# Mutating a nanobody against the flagellar chaperone FliS

The nanobody covers a largely helical surface of FliS, a flagellar secretion chaperone from Bacillales, where leucines, valines and aromatic rings lie among charged side chains.

Target: MIQSQRNKYMENTVQNATPAQLLIMLIDGATRFCKMGISAIEQKNHAEANLNLGKVQDIVSELIITLDRESSVADGLLRLYEYFNFRLTEANIQKKVEPAQEVLGYLLELKEVWIQAAKSSLAGPAASNVLQHG

Starting nanobody: QVQLVESGGGLVQSGDSLRLSCTASGRISEFVFMGWYRQAPGKRRELVADIFQADYKPYADSVKGRFTISRDNTKDTVYLQMNSLKPEDTAVYYCNALDLSEFKLYWGKGTQVTVSS

Structure prediction before any mutation:
């Protein structure tokens, strides 16, 4: 039953993903689209800039929707995500790279945060600092 | 461990001004933002103002035009200038700061502002 084994493999792969690993995948996508949007602005390709910066904002909306509102950092992350949307809109309207470059920098910092969280989850209970409830 | 210490609260009359200060034990340039929340008795904590590294300063609608947030990186201090105070502004005001590299939102212990009619 080849199809049954592939379904079991796909199910096991999804079950092995940690919350931090899933967030890393979202941030990687946002980072890629943000870089493509910056490049499009530099090349004066306004259609591609609109498309790619909009995709970053779609991912930011997903980050807001999935935000753990019980976390002690939730208020801070919500403020940061709203800031991303503001700056991405600025970059797109003004066709300036600087606001998008700032968002890219924060996305890379968030990626590092989630990488450390994934490592701490595998390391055991000492990682409770990352999973704080207010 | 970062500590945030608020000062400048007090009892004032409606229409008066106050200036709150929040001094950090570490360098404020390392925070994504610093800002102010307030909580009145029996109410939820609400955002008042934030200040980001790019000098982006979002304000709550209820304080726009009356409150101004600013910072002095050489003193590691953020200020909230509160003009035309109203009794509705009565609350404990909390400083906060986001340290993204530590993935932590720091809070001060708060300073009381009381505006009498």
């Amino acid at each position: 039953m080849i199809q049954s084994q592939r379904n079991k493999y796909m199910e096991n792969t999804v079950q092995n993903a940690t919350p931090a690993q899933l967030l890393i995948m979202l941030i990687d996508g946002a980072t890629r689209f943000c870089k493509m949007g910056i490049s499009a602005i530099e090349q004066k390709n306004h259609a591609e800039a609109n498309l790619n910066l909009g995709k970053v904002q779609d991912i930011v909306s997903e980050l807001i929707i999935t935000l753990d509102r019980e976390s002690s950092v939730a208020d801070g992350l919500l403020r940061l995500y709203e800031y991303f949307n503001f700056r991405l809109t600025e970059a797109n309207i003004q066709k300036k790279v600087e606001p998008a470059q700032e968002v890219l920098g924060y996305l890379l910092e968030l990626k590092e945060v989630w990488i450390q969280a994934a490592k701490s989850s595998l390391a055991g209970p000492a990682a409770s600092n990352v999973l704080q409830h207010g | 461990q970062v500590q945030l210490v608020e000062s400048g609260g007090g009892l004032v009359q409606s229409g008066d001004s106050l200036r709150l200060s929040c001094t950090a034990s570490g360098r404020i340039s390392e925070f994504v933002f610093m800002g102010w929340y307030r909580q009145a008795p029996g109410k939820r904590r609400e955002l008042v103002a934030d200040i980001f590294q790019a000098d982006y300063k979002p304000y709550a609608d209820s304080v726009k035009g009356r409150f101004t947030i600013s910072r002095d990186n050489t003193k590691d201090t953020v200020y909230l200038q509160m003009n035309s105070l109203k009794p509705e502004d009565t609350a404990v005001y909390y400083c906060n700061a986001l340290d993204l590299s530590e993935f932590k939102l720091y809070w001060g212990k708060g300073t009381q502002v009381t505006v009498s009619s």

Numbering runs sequentially along each chain, without an antibody scheme. All structures and effects here are computed, not measured.

Initially, CDR3 covers the hydrophobic patch around FliS Leu77, Leu80 and Val113, CDR2 meets FliS Tyr83 and Phe86, and framework Arg45 pairs with FliS Asp75. Every mutation is in the nanobody, and each mutant is compared with its parent, the best design so far.

## Phe52 to Met, Phe103 to Trp

Phe52 in CDR2 rests on FliS Tyr83, while Phe103 in CDR3 covers FliS Val73, Leu77, Val113 and Trp114. With methionine and tryptophan in their places, the predicted effect is strongly negative. No reliable complex emerges, so contacts cannot apportion the blame.

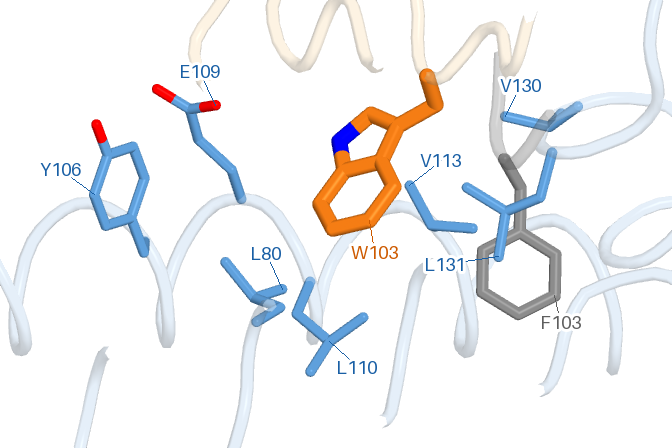
Phe103 to Trp near FliS Leu110 and Val113, with the old side chain gray, the new orange and target residues blue. Throughout, dashed lines are the polar contacts of just the one model drawn; the text goes by what most predictions agree on, which may be fewer bonds.

## Phe103 to Trp, Leu105 to Ile

The same tryptophan now accompanies isoleucine in place of Leu105, which lies against FliS Val73, Asp75 and Gly76. The predicted effect is large and negative. Trp103 finds hydrophobic partners, but Ile105 only grazes the target and nanobody Leu98 loses FliS Leu80, suggesting a poorly seated CDR3.

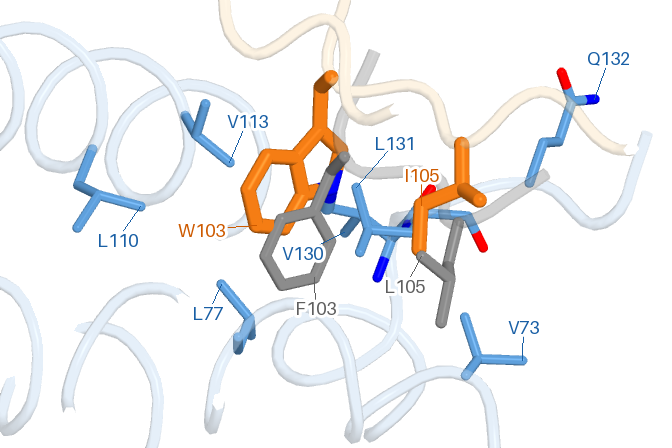
Phe103 to Trp and Leu105 to Ile, with FliS Val73, Leu77 and Val113.

## Asp50 to Asn, Leu100 to Arg

Asp50, just brushing FliS Arg79, becomes asparagine; Leu100, against FliS Leu80, Glu109 and Leu110, becomes arginine. The prediction is negative. Arg100 forms a salt bridge with FliS Glu109 but leaves both leucines, and nanobody Phe103 loses several partners. The charge pair probably cannot repay the lost packing.

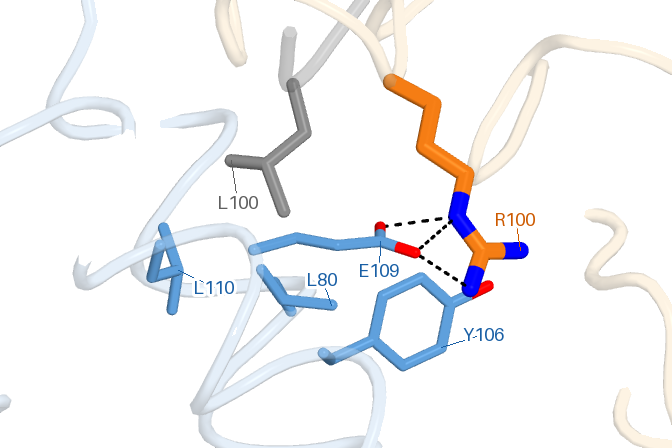
Leu100 to Arg beside FliS Leu80, Glu109 and Leu110.

## Leu98 to Phe, Lys104 to Glu

In CDR3, phenylalanine replaces Leu98, which contacts FliS Leu80, and glutamate replaces Lys104, which skims FliS Val73. The predicted effect is positive, and this mutant becomes the parent. Phe98 spans FliS Gly76, Leu77 and Leu80, while Glu104 stays peripheral. The glycine plausibly leaves room for a ring, though neither mutation is tested alone.

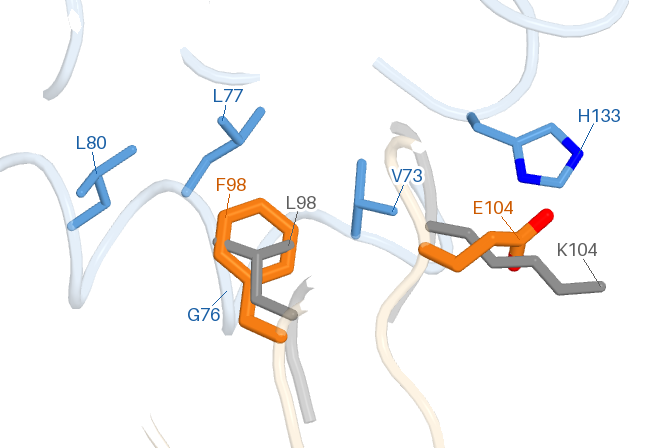
Leu98 to Phe and Lys104 to Glu, with FliS Val73, Gly76 and Leu80.

## Val32 to Trp, Tyr56 to Val

CDR1's Val32, against FliS Tyr106, grows to tryptophan, and CDR2's Tyr56, against FliS Tyr83 and Phe86, shrinks to valine. Together they have a negative predicted effect. Trp32 reaches FliS Leu80 and hydrogen-bonds to Glu109, while Val56 trades FliS Phe86 for Arg87. Nanobody Arg45 loses its salt bridge, perhaps because the added bulk disturbs the fit.

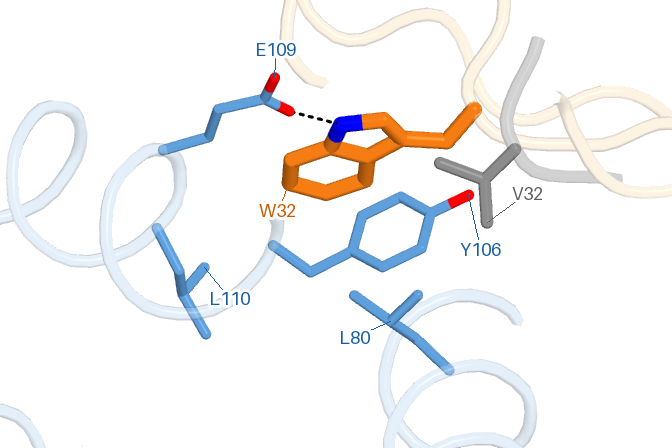
Val32 to Trp near FliS Leu80, Tyr106 and Glu109.

## Phe52 to Ile, Phe98 to Val

Branched aliphatic side chains replace Phe52, on FliS Tyr83, and Phe98, over FliS Gly76, Leu77 and Leu80. The prediction is sharply negative. The complex cannot be modelled with confidence, so lost aromatic packing is only a guess at the cause.

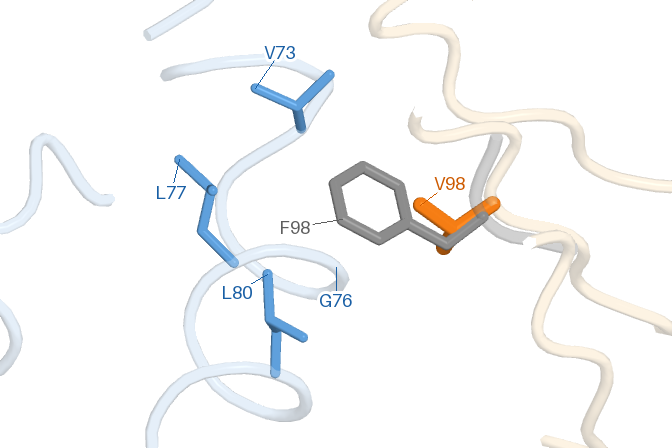
Phe98 to Val, overlaid on the parent's pose, near FliS Gly76 and Leu77.

## Phe98 to Trp, Glu104 to Leu

Phe98, on that same patch, becomes tryptophan, and Glu104, lightly touching FliS Val73 and His133, becomes leucine. A large negative effect is predicted. Trp98 meets FliS Val73 and Gly76 but loses the leucines, and Leu104 makes no lasting contact. The indole may be too large to settle here.

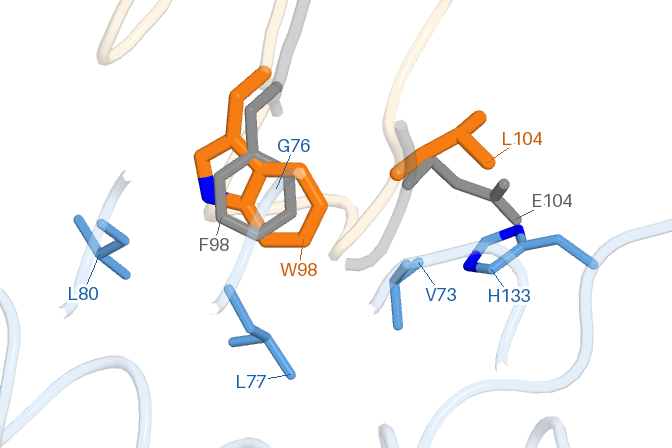
Phe98 to Trp and Glu104 to Leu, with FliS Val73, Gly76 and His133.

## Phe98 to Ile, Phe103 to Trp

These CDR3 rings, which share FliS Leu77, change in opposite directions, Phe98 shrinking to isoleucine and Phe103 growing to tryptophan. The predicted effect is heavily negative, and there is no trustworthy structure to explain it.

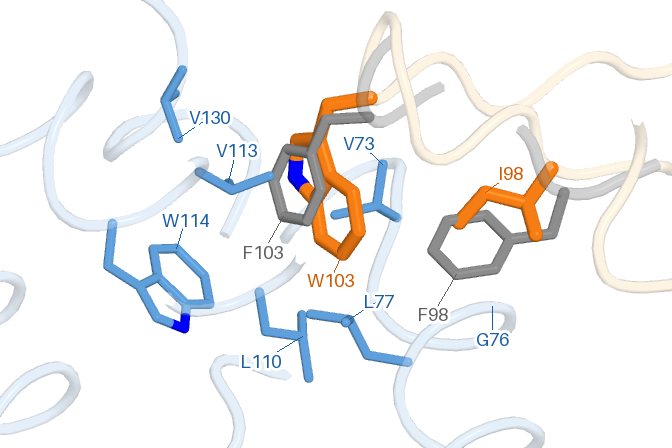
Phe98 to Ile and Phe103 to Trp, overlaid on the parent's pose, near FliS Leu77 and Trp114.

## Ala54 to Ser, Tyr56 to Ile

Serine replaces Ala54, at the fringe of FliS Tyr83, Arg87 and Glu102, and isoleucine replaces Tyr56, on FliS Tyr83 and Phe86. The prediction is positive, and both are carried forward. Ser54 hydrogen-bonds to FliS Tyr83, while Ile56 keeps both aromatic partners and adds FliS Arg87. Either gain could outweigh nanobody Phe103 slipping off FliS Trp114.

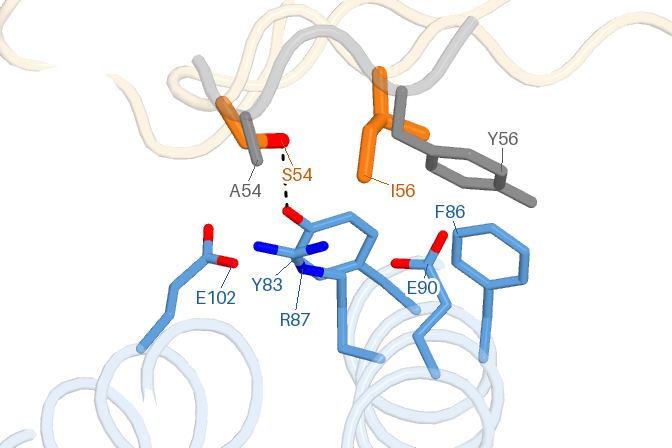
Ala54 to Ser and Tyr56 to Ile, with FliS Tyr83, Phe86 and Arg87.

## Phe33 to Leu, Pro58 to Phe

CDR1's Phe33, against FliS Gly76 and Arg79, becomes leucine; CDR2's Pro58, with no regular partner, becomes phenylalanine. This pair has a positive predicted effect and gives the new parent. Leu33 makes only glancing contact, but Phe58 engages FliS Tyr83 and Phe86. Nanobody Phe52 gains FliS Arg79 and Leu80, and nanobody Gln53 hydrogen-bonds to FliS Tyr106. A broader CDR2 contact is the likely benefit.

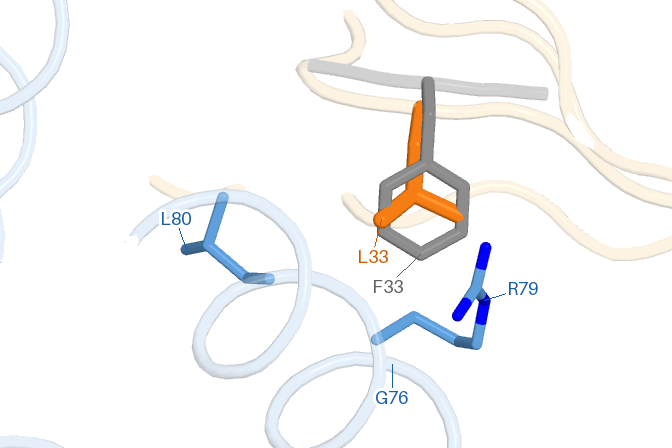
Phe33 to Leu beside FliS Gly76, Arg79 and Leu80.

## Phe52 to Glu, Ser54 to Ile

Glutamate replaces Phe52, now across FliS Arg79, Leu80 and Tyr83, and isoleucine replaces Ser54, hydrogen-bonded to that tyrosine. The predicted effect is strongly negative. The nanobody shifts, and both new residues and its Phe58 disengage. A carboxylate probably suits this greasy surface poorly, and isoleucine cannot supply serine's hydroxyl.

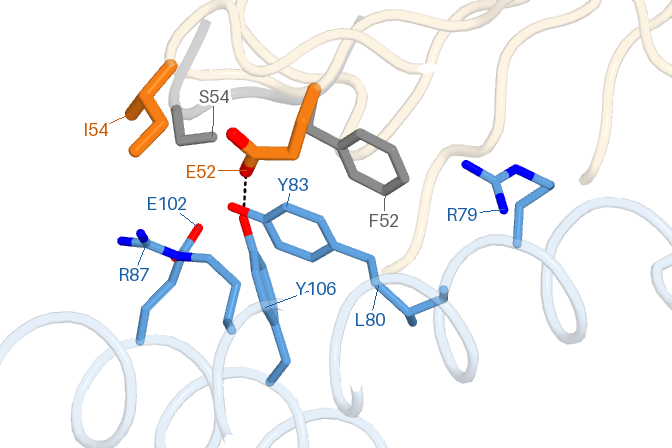
Phe52 to Glu and Ser54 to Ile, with FliS Arg79, Leu80 and Tyr83.

## Phe52 to Ile, Leu100 to Lys

The same Phe52 becomes isoleucine, while Leu100, among FliS Leu80, Tyr106, Glu109 and Leu110, becomes lysine. The prediction is negative by a wide margin. Ile52 retains only FliS Tyr83; Lys100 forms a salt bridge with FliS Glu109 but abandons the leucines. Both withdraw from FliS Leu80, a plausible cause.

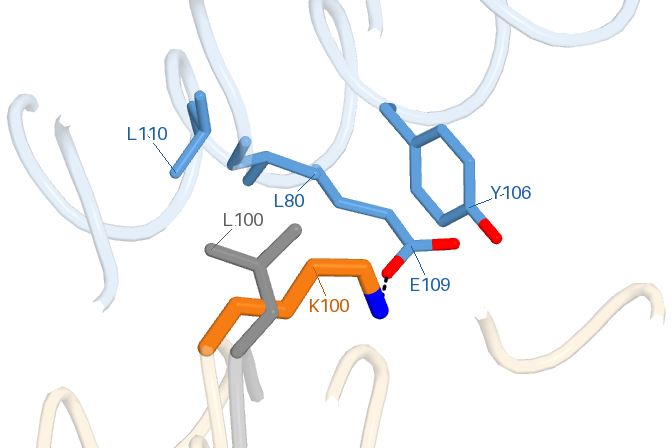
Leu100 to Lys near FliS Leu80, Tyr106 and Glu109.

## Leu33 to Ser, Phe103 to Trp

Leu33, loosely touching FliS Gly76, Arg79 and Leu80, becomes serine, and Phe103, on FliS Val73, Leu77, Val113 and Trp114, becomes tryptophan. The predicted effect is about neutral, and the parent stays. Ser33 loses contact, while Trp103 keeps those partners and adds FliS Leu110. Tryptophan can apparently fit here, depending on the surrounding residues.

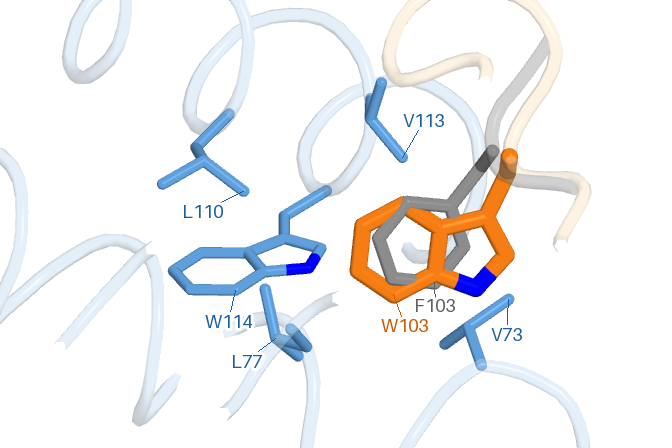
Phe103 to Trp among FliS Leu77, Leu110 and Trp114.

## Ile56 to Phe, Leu100 to Tyr

Aromatic rings replace Ile56, on FliS Tyr83, Phe86 and Arg87, and Leu100, around FliS Leu80 and Leu110. Here the predicted effect is negative. Tyr100 keeps its partners and hydrogen-bonds to the backbone of FliS Tyr106. However, Phe56 loses FliS Arg87, and nanobody Phe58 leaves its aromatic partners, perhaps crowded by the new ring nearby.

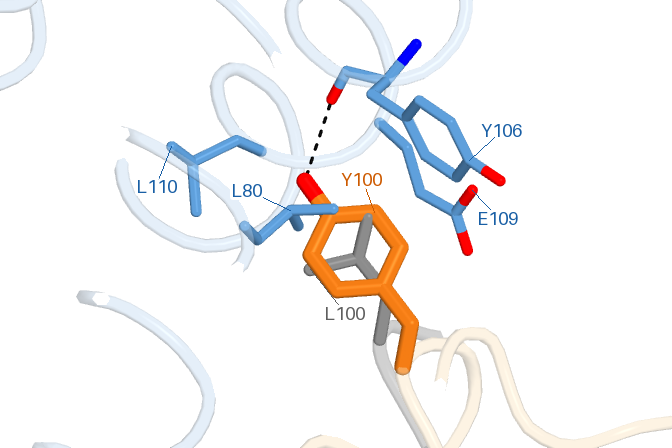
Leu100 to Tyr beside FliS Leu80, Tyr106 and Leu110.

## Met34 to Ile, Gln53 to Lys

Isoleucine replaces Met34, which has no consistent target contact, and lysine replaces Gln53, hydrogen-bonded to FliS Tyr106. The prediction hardly moves, and neither is kept. Ile34 stays off the interface and Lys53 merely brushes the tyrosine, so that hydrogen bond seems dispensable.

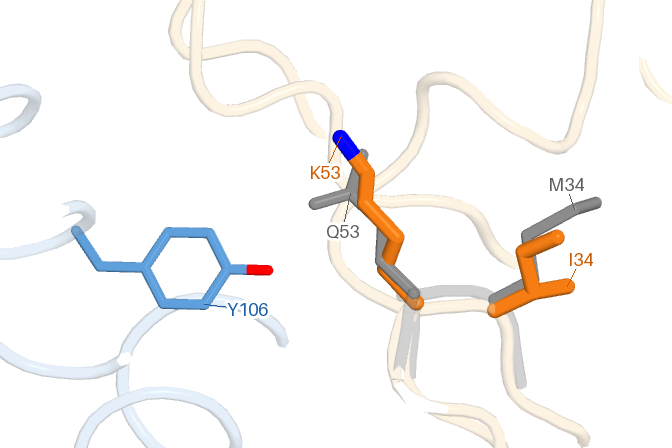
Met34 to Ile and Gln53 to Lys, with FliS Tyr106.

## Gln53 to Lys, Phe98 to Leu

Gln53, the partner of FliS Tyr106, again becomes lysine, while Phe98, now on FliS Val73, Gly76 and Leu77, reverts to leucine. Essentially no change is predicted, and the parent stands. Leu98 contacts FliS Gly76 and Leu80, apparently serving about as well as phenylalanine in this background.

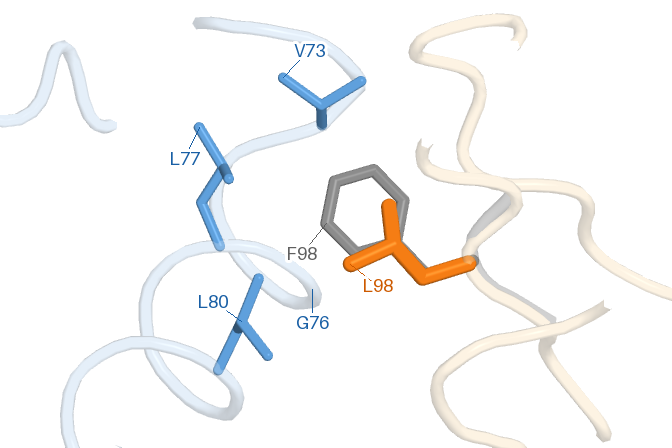
Phe98 to Leu near FliS Gly76, Leu77 and Leu80.

## What FliS wants from a binder

The best design combines Phe33 to Leu, Ala54 to Ser, Tyr56 to Ile, Pro58 to Phe, Leu98 to Phe and Lys104 to Glu. Relative to the start, the predicted effect is strongly positive, and the interface is modelled confidently.

Final nanobody: QVQLVESGGGLVQSGDSLRLSCTASGRISEFVLMGWYRQAPGKRRELVADIFQSDIKFYADSVKGRFTISRDNTKDTVYLQMNSLKPEDTAVYYCNAFDLSEFELYWGKGTQVTVSS

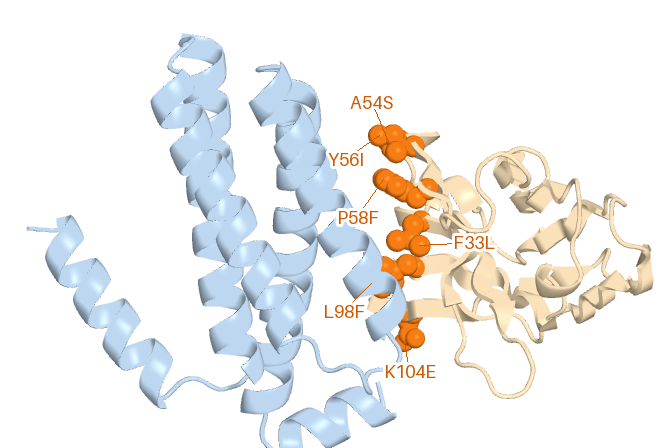
The final complex, with FliS pale blue, the nanobody pale orange and mutated side chains as orange spheres.

The predictions favor broad hydrophobic coverage, though paired mutations leave individual contributions uncertain. In CDR2, they favor Phe52, Ile56 and Phe58 around FliS Tyr83, with a small hydrogen-bonding residue at 54. In CDR3, they favor phenylalanine or leucine at 98, leucines at 100 and 105, and phenylalanine at 103, where tryptophan is at best neutral. Nanobody Arg45 and Asp50 add salt bridges to FliS Asp75 and Arg79, while nanobody positions 33 and 53 look tolerant.

The predictions argue against replacing Phe52, since every mutant lacking it fares far worse. They also disfavor mutants with tryptophan at 32 or 98, a β-branched residue at 98 or 105, or a positive charge at 100 that buys a salt bridge at the expense of hydrophobic packing.